# Fitting a minibinder to RecX

The binder covers a mostly helical surface of the regulatory protein RecX from Flavobacteriales, where exposed tyrosines and leucines lie beside positively charged lysines and arginines.

Target sequence (possibly a single domain): MLYPSILKKLESYCAYQERSYKEIQLKLKLLKIEEELMEEYIIYLIEHNYLNEERFACSFARGKHNYKKWGRIRITNELKLHGVSSYNIKTALNEIKEEDYLQNFKELTEKEWNNTKEPLLQKKKRKVSDFLFRKGYESYLIFKKIEELCTLNG

Starting 66-residue minibinder: MEDKFEPVFEVAAKLRKSGEEPTVESLREGLLEAGVLDEEHFEFVDSLDDDQAEDLAEFAYPLFYV

Folding the sequences together gives this model.
């Protein structure tokens, strides 16, 4: 039997932000819902379109790239941790336009390069590249852009 | 996403609720203030950087306050 007060909380949780299946499982555990009922709550959310893995993946990828400036590698790894299928990860990444991705990467790299106050060039390169790797950008992009910046500066 | 780290998630959510900046240090202090004694929780927090601490607070806030 699904309790209406719990359904209302789950609906609000989903309305606040798109959710993964794993996020719903955690919310239910924190609400102290019996293991036997969890599947029924999840089925309810799916049937009423509150919960959708593809929507979650697409919303996650857009949000993390646009607002946190994450690269595709970090987005992929985090979606895997959420249990998102490889198919839905690919769909989500395809919603990020390549030209926007490259422009955002360029702007992020130039900003970090200019803000890194390291007088030793090799240390500056290391600090900026480490930052971009943590953001999850592809190595070929990072190394190419940093070499361009080093050539222009020096 | 493991529920055994609920005390860490609760501290992170409280930091965001109060407007205090989520950092490795503020998470650590919050665990101490909450009376958490389990080394595993501190090891988890110490494995983060401050960007990850902010992500944790954003993740945790709606678990407790939405």
């Amino acid at each position: 039997m699904l309790y209406p007060s719990i359904l209302k909380k789950l609906e609000s949780y989903c309305a606040y932000q798109e959710r993964s299946y794993k996020e719903i499982q955690l919310k239910l555990k924190l609400l102290k819902i019996e293991e036997e009922l969890m599947e029924e709550y999840i089925i309810y959310l799916i049937e009423h379109n509150y919960l959708n893995e593809e929507r979650f993946a697409c919303s996650f990828a857009r949000g993390k790239h646009n607002y946190k400036k994450w690269g595709r590698i970090r987005i992929t790894n985090e979606l895997k941790l959420h249990g998102v299928s490889s198919y839905n990860i690919k769909t989500a990444l395809n919603e990020i336009k390549e030209e926007d991705y490259l422009q955002n990467f360029k702007e992020l790299t130039e900003k970090e390069w200019n803000n890194t106050k390291e007088p030793l060039l090799q240390k500056k390169k290391r600090k900026v590249s480490d930052f971009l790797f943590r953001k999850g950008y592809e190595s070929y992009l990072i190394f190419k852009k940093i070499e361009e910046l080093c050539t222009l500066n020096g | 996403m493991e529920d055994k780290f609920e005390p860490v998630f609760e501290v992170a959510a409280k930091l965001r609720k109060s407007g205090e900046e989520p950092t490795v240090e503020s998470l650590r202090e919050g665990l101490l203030e909450a009376g958490v004694l389990d080394e595993e929780h501190f090891e988890f927090v110490d494995s983060l950087d401050d960007d990850q601490a902010e992500d944790l607070a954003e993740f945790a806030y709606p678990l407790f306050y939405v």

All structures and changes in binding here are predicted, not measured. Mutations always refer to the binder, and each variant is compared with the parent sequence, the best design up to that point.

## 1. P62R+L63I

Problem: Is P62R+L63I predicted to disrupt association with the target?

Solution: Yes, severely. In the parent, P62 rests against target Y13, Y16 and R19, while L63 meets target Y13, L26, K27 and L30. The variant cannot be placed reliably. Arginine brings positive charge near target R19, and isoleucine branches closer to the backbone than leucine, so either could spoil the fit. The parent stays.

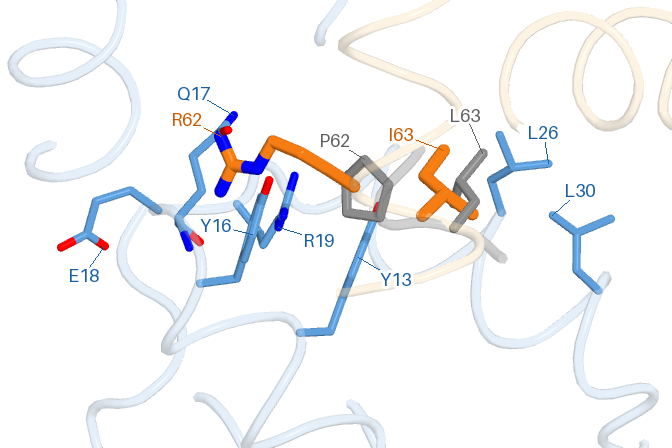
P62R+L63I laid onto the parent's pose near target Y13, Y16, R19 and L26, with old side chains gray, new ones orange and target residues blue. Only one of the repeated predictions is pictured each time, with dashes for its possible hydrogen bonds; only those that persist from model to model count as bonds in the text.

## 2. E39P+D51E

Problem: How is predicted binding affected by E39P+D51E?

Solution: Positively. Position 39, in helix 3, makes no lasting target contact with either side chain. In helix 4, D51 forms a salt bridge with target R74, whereas the longer E51 pairs with target K135. Elsewhere, binder E54, L63 and V66 lose contacts with target K68, L26 and K27, respectively. The new pairing may compensate, though the proline could also contribute. Both mutations are carried forward.

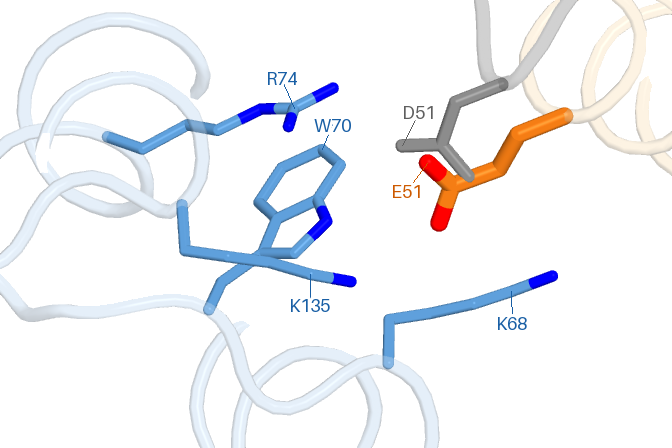
D51E with target K68, W70, R74 and K135.

## 3. F59M+Y61L

Problem: Is F59M+Y61L expected to outperform the parent at binding?

Solution: No, it underperforms badly. The parent's F59 lies against target L26, and its Y61 against target Y16. With both helix 4 rings removed, no dependable binding position emerges. Methionine and leucine are hydrophobic but may lack the broad, flat faces that suit these spots. Neither is kept.

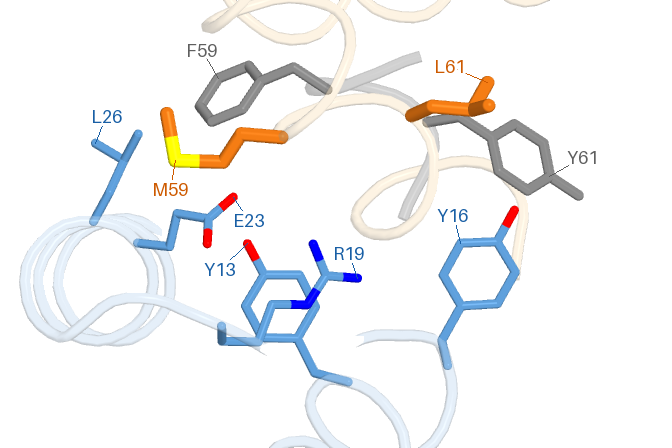
F59M+Y61L with target Y13, Y16, R19, E23 and L26.

## 4. D55N+L63Y

Problem: In your opinion, does D55N+L63Y push predicted affinity up or down?

Solution: Down. The binder shifts to a different pose. D55 gives up its salt bridge to target K68, and N55 instead touches target F143 and hydrogen-bonds to E147. Y63 leaves the leucine's site by target Y13, K27 and L30, touching F133 and hydrogen-bonding to D130. Lost charge or added bulk may make the original site less attractive. The parent is retained.

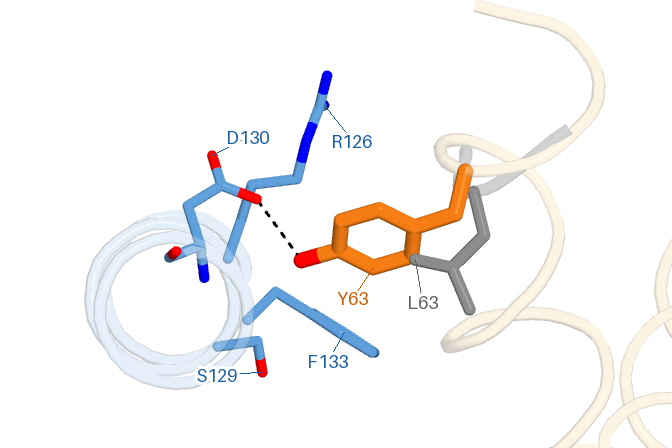
L63Y near target R126, D130 and F133, with the parent laid onto the new pose.

## 5. R16Q+L63V

Problem: Does R16Q+L63V disrupt the modelled association?

Solution: Yes, greatly, and the binder's placement becomes uncertain. Binder R16, in helix 1, has no regular target contact in the parent. Valine is shorter than L63 and may fail to fill the space among target Y13, K27 and L30, although an indirect effect of R16Q remains possible. The variant is dropped.

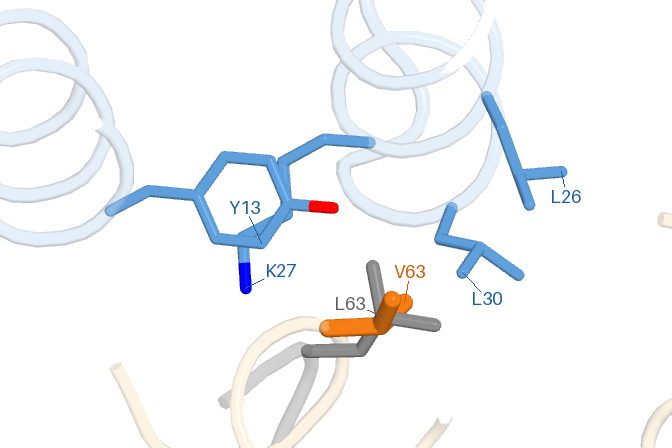
L63V with target Y13, L26, K27 and L30.

## 6. D55N+E58R

Problem: How does D55N+E58R affect computed binding?

Solution: Very negatively. The parent's D55 and E58, a helical turn apart, both pair with target K68. Neutralizing one and reversing the other's charge probably removes that attraction. The binder relocates, with N55 again beside target F143 and E147, and R58 only grazing target Q122. Both acidic residues stay.

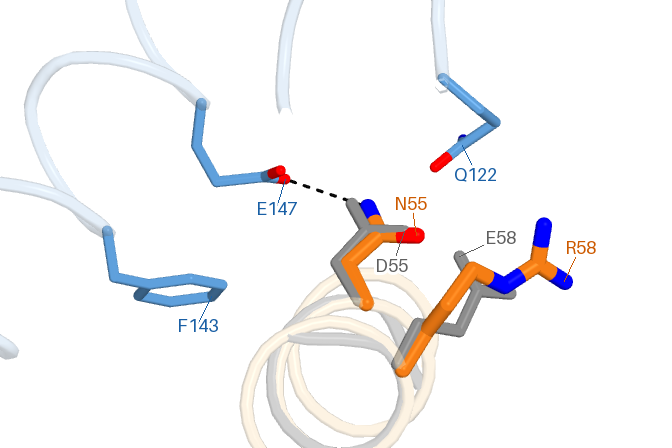
D55N+E58R near target Q122, F143 and E147, with the parent laid onto the new pose.

## 7. F59W+L63D

Problem: Does F59W+L63D beat the parent in predicted binding?

Solution: No, it falls far behind, with no credible docked arrangement. Tryptophan enlarges the ring that meets target L26. Aspartate puts a charge where L63 touches target Y13, K27 and L30; despite the nearby lysine, shedding water to enter this largely hydrophobic site is probably costly. The parent stands.

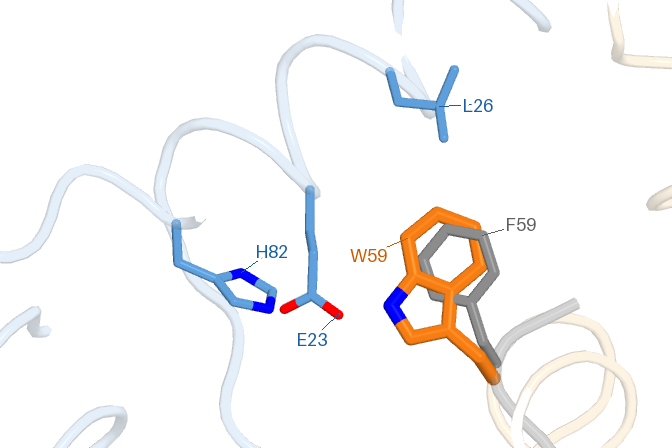
F59W laid onto the parent's pose near target E23, L26 and H82.

## 8. H41S+E51D

Problem: Would you expect H41S+E51D to raise or lower affinity?

Solution: The prediction is lower. Position 41, in helix 3, has no consistent target contact before or after, and D51 keeps the salt bridge that E51 makes with target K135. Binder E54, D55 and L63 even regain contacts with target K68, W70 and L26, respectively. The contacts do not explain this decline. Neither mutation is adopted.

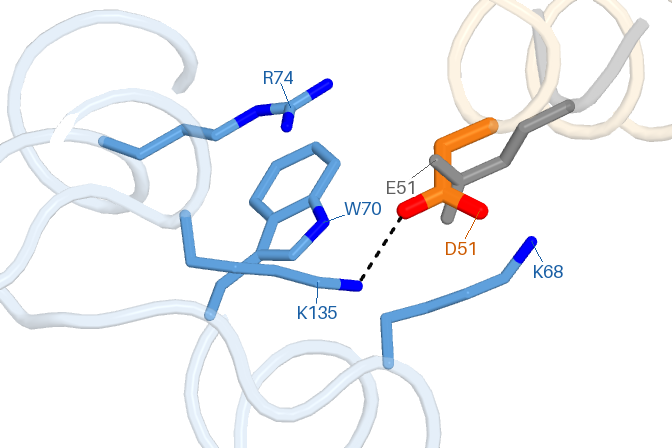
E51D with target K68, W70, R74 and K135.

## 9. E51Y+V66F

Problem: Is association predicted to suffer from E51Y+V66F?

Solution: Yes, heavily. Tyrosine cannot reproduce the salt bridge from E51 to target K135. At the binder's C-terminus, phenylalanine may be too large for the place V66 occupies against target S12 and Y16. No trustworthy complex is found, so the two effects cannot be separated. The parent continues.

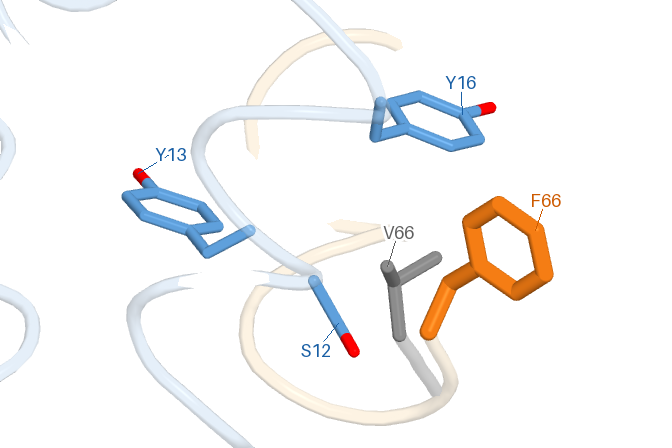
V66F laid onto the parent's pose near target S12, Y13 and Y16.

## 10. F59W+P62I

Problem: What does F59W+P62I do to modelled binding?

Solution: It weakens it sharply, leaving the binding position unresolved. The parent's P62 sits against target Y13 and Y16, and proline's compact ring often stacks well on aromatic faces. Isoleucine loses that shape, while W59 may crowd target L26. Either could be responsible, and both are discarded.

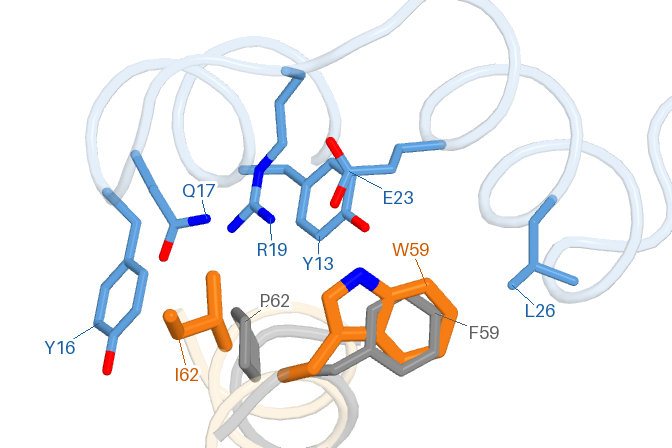
F59W+P62I laid onto the parent's pose near target Y13, Y16, E23 and L26.

## 11. R16N+E51P

Problem: Is R16N+E51P predicted to bind better than the parent?

Solution: No, much worse, and it has no convincing placement. Proline removes the charge that pairs E51 with target K135, and may also distort the start of helix 4. Binder R16 has no persistent target contact to lose, so any effect of R16N is probably indirect. The parent is unchanged.

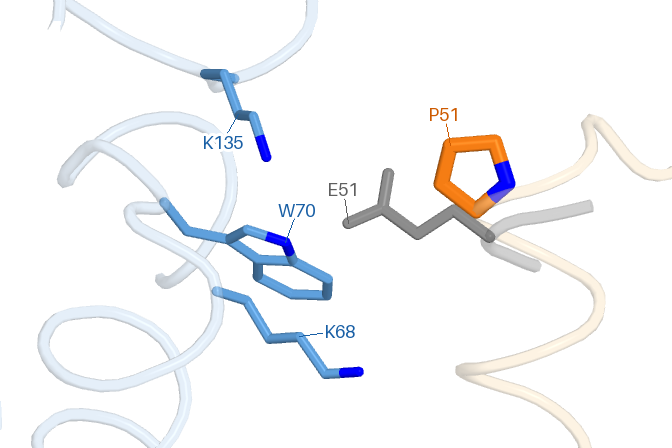
E51P laid onto the parent's pose near target K68, W70 and K135.

## 12. R16E+D55N

Problem: Which way do you think R16E+D55N moves computed affinity?

Solution: Steeply down, with no well-defined pose. Asparagine resembles D55 in size but lacks the charge for a salt bridge to target K68. Every variant containing D55N does worse, which suggests that this charge matters. However, each has a second mutation, and replacing binder R16 also repeatedly accompanies large declines. The variant is set aside.

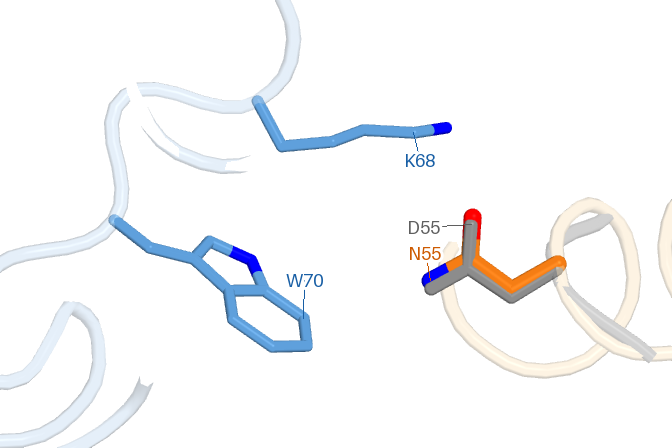
D55N laid onto the parent's pose near target K68 and W70.

## 13. E2D+Q52D

Problem: Does E2D+Q52D disrupt predicted association?

Solution: No, it promotes association. Position 2, in the N-terminal loop, only brushes target L26 with either acid. In helix 4, Q52 has no stable target contact, but D52 forms salt bridges with target R74 and R134. Binder D49 now pairs with R134 too, and binder L63 regains target L26. Added negative charge beside these arginines is the likeliest explanation, though it is not tested alone. This variant becomes the parent.

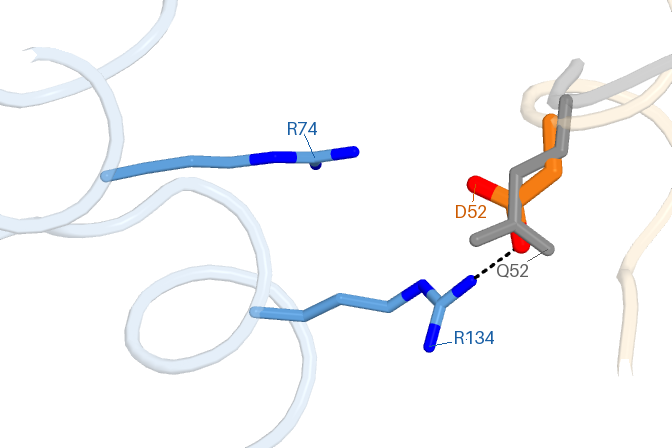
Q52D with target R74 and R134.

## 14. D2F+V36A

Problem: How does predicted binding respond to D2F+V36A?

Solution: Negatively. F2 settles against target L26 and L30, where D2 only skims L26, and binder D3 gains a salt bridge to target K29. However, binder M1 loses its hold on target K22, E23 and H82, so the rearranged N-terminus may cost more than it gains. Loop position 36 has no sustained target contact either way, but could affect the binder's fold. The parent is kept.

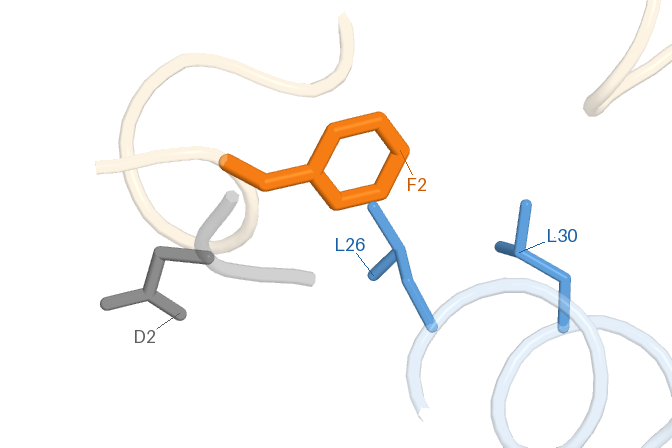
D2F with target L26 and L30.

## 15. E6F+F64Y

Problem: Does E6F+F64Y outperform the parent in computed binding?

Solution: Yes, it does. In helix 1, E6 touches target L30 and pairs with target K32. F6 gives up that salt bridge but covers target L26, K29 and L30. In helix 4, Y64 makes fuller contact with target L30 than F64 does, and binder P62 regains target R19. Better burial of the exposed leucines plausibly outweighs the lost charge pair. Both mutations pass into the parent, sharing the credit.

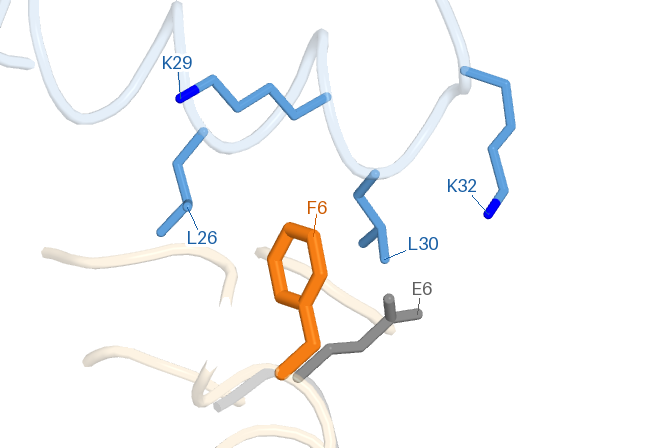
E6F with target L26, K29, L30 and K32.

## 16. Y61I+L63D

Problem: What is your view: does Y61I+L63D send predicted affinity up or down?

Solution: Far down, and the binder cannot be positioned with any certainty. Y61 only lightly contacts target Y16 in this parent, whereas L63 nestles among target Y13, L26 and K27. Swapping that hydrophobic side chain for a charged one is the more likely cause, though Y61I may contribute. Neither mutation is retained.

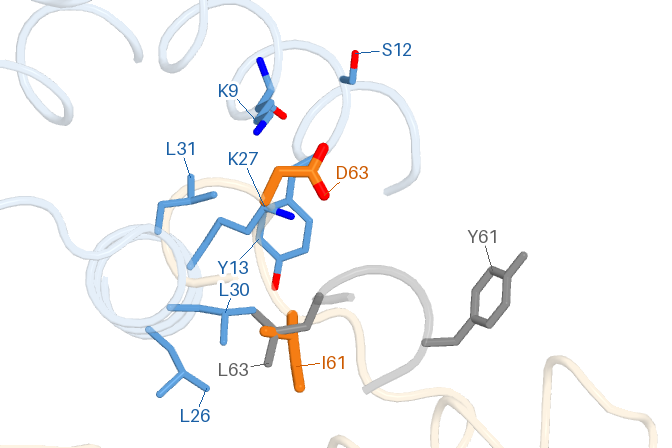
Y61I+L63D laid onto the parent's pose near target Y13, L26, K27 and L30.

## The resulting design

The best design is variant 15, which carries E2D+E6F+E39P+D51E+Q52D+F64Y relative to the start. It is predicted to bind far better than the starting minibinder, with a confidently modelled interface.

Final sequence: MDDKFFPVFEVAAKLRKSGEEPTVESLREGLLEAGVLDPEHFEFVDSLDDEDAEDLAEFAYPLYYV

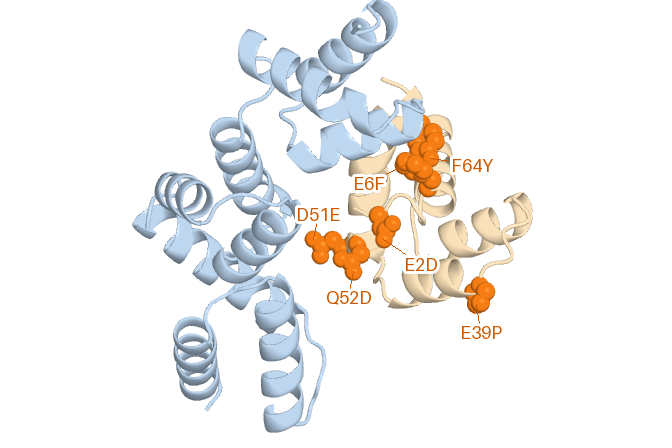
The whole final complex, with the target pale blue, the binder pale orange and side chains that differ from the start as orange spheres.

## What this target wants

The predictions favor closely fitting hydrophobic side chains over the target's tyrosines and leucines. Binder F6, F9, F59 and Y64 supply aromatic rings around target L26 and L30. Binder P62, L63 and V66 provide smaller shapes along target Y13 and Y16, with backbone hydrogen bonds from L63 and V66 to target K27. Binder M1 adds contact with target K22, E23 and H82.

Opposite the basic patch, the predictions favor acidic side chains in and just before helix 4: binder D49 for target R134, E51 for K135, D52 for R74 and R134, and D55 and E58 for K68.

The predictions disfavor removing those charges or reshaping positions 59, 61, 62 and 63. Every replacement of L63 accompanies a decline, even with similar residues. Replacing binder R16 or enlarging V66 also warrants caution, as does adding a ring that displaces M1. Because mutations come in pairs, these preferences for individual positions remain inferences.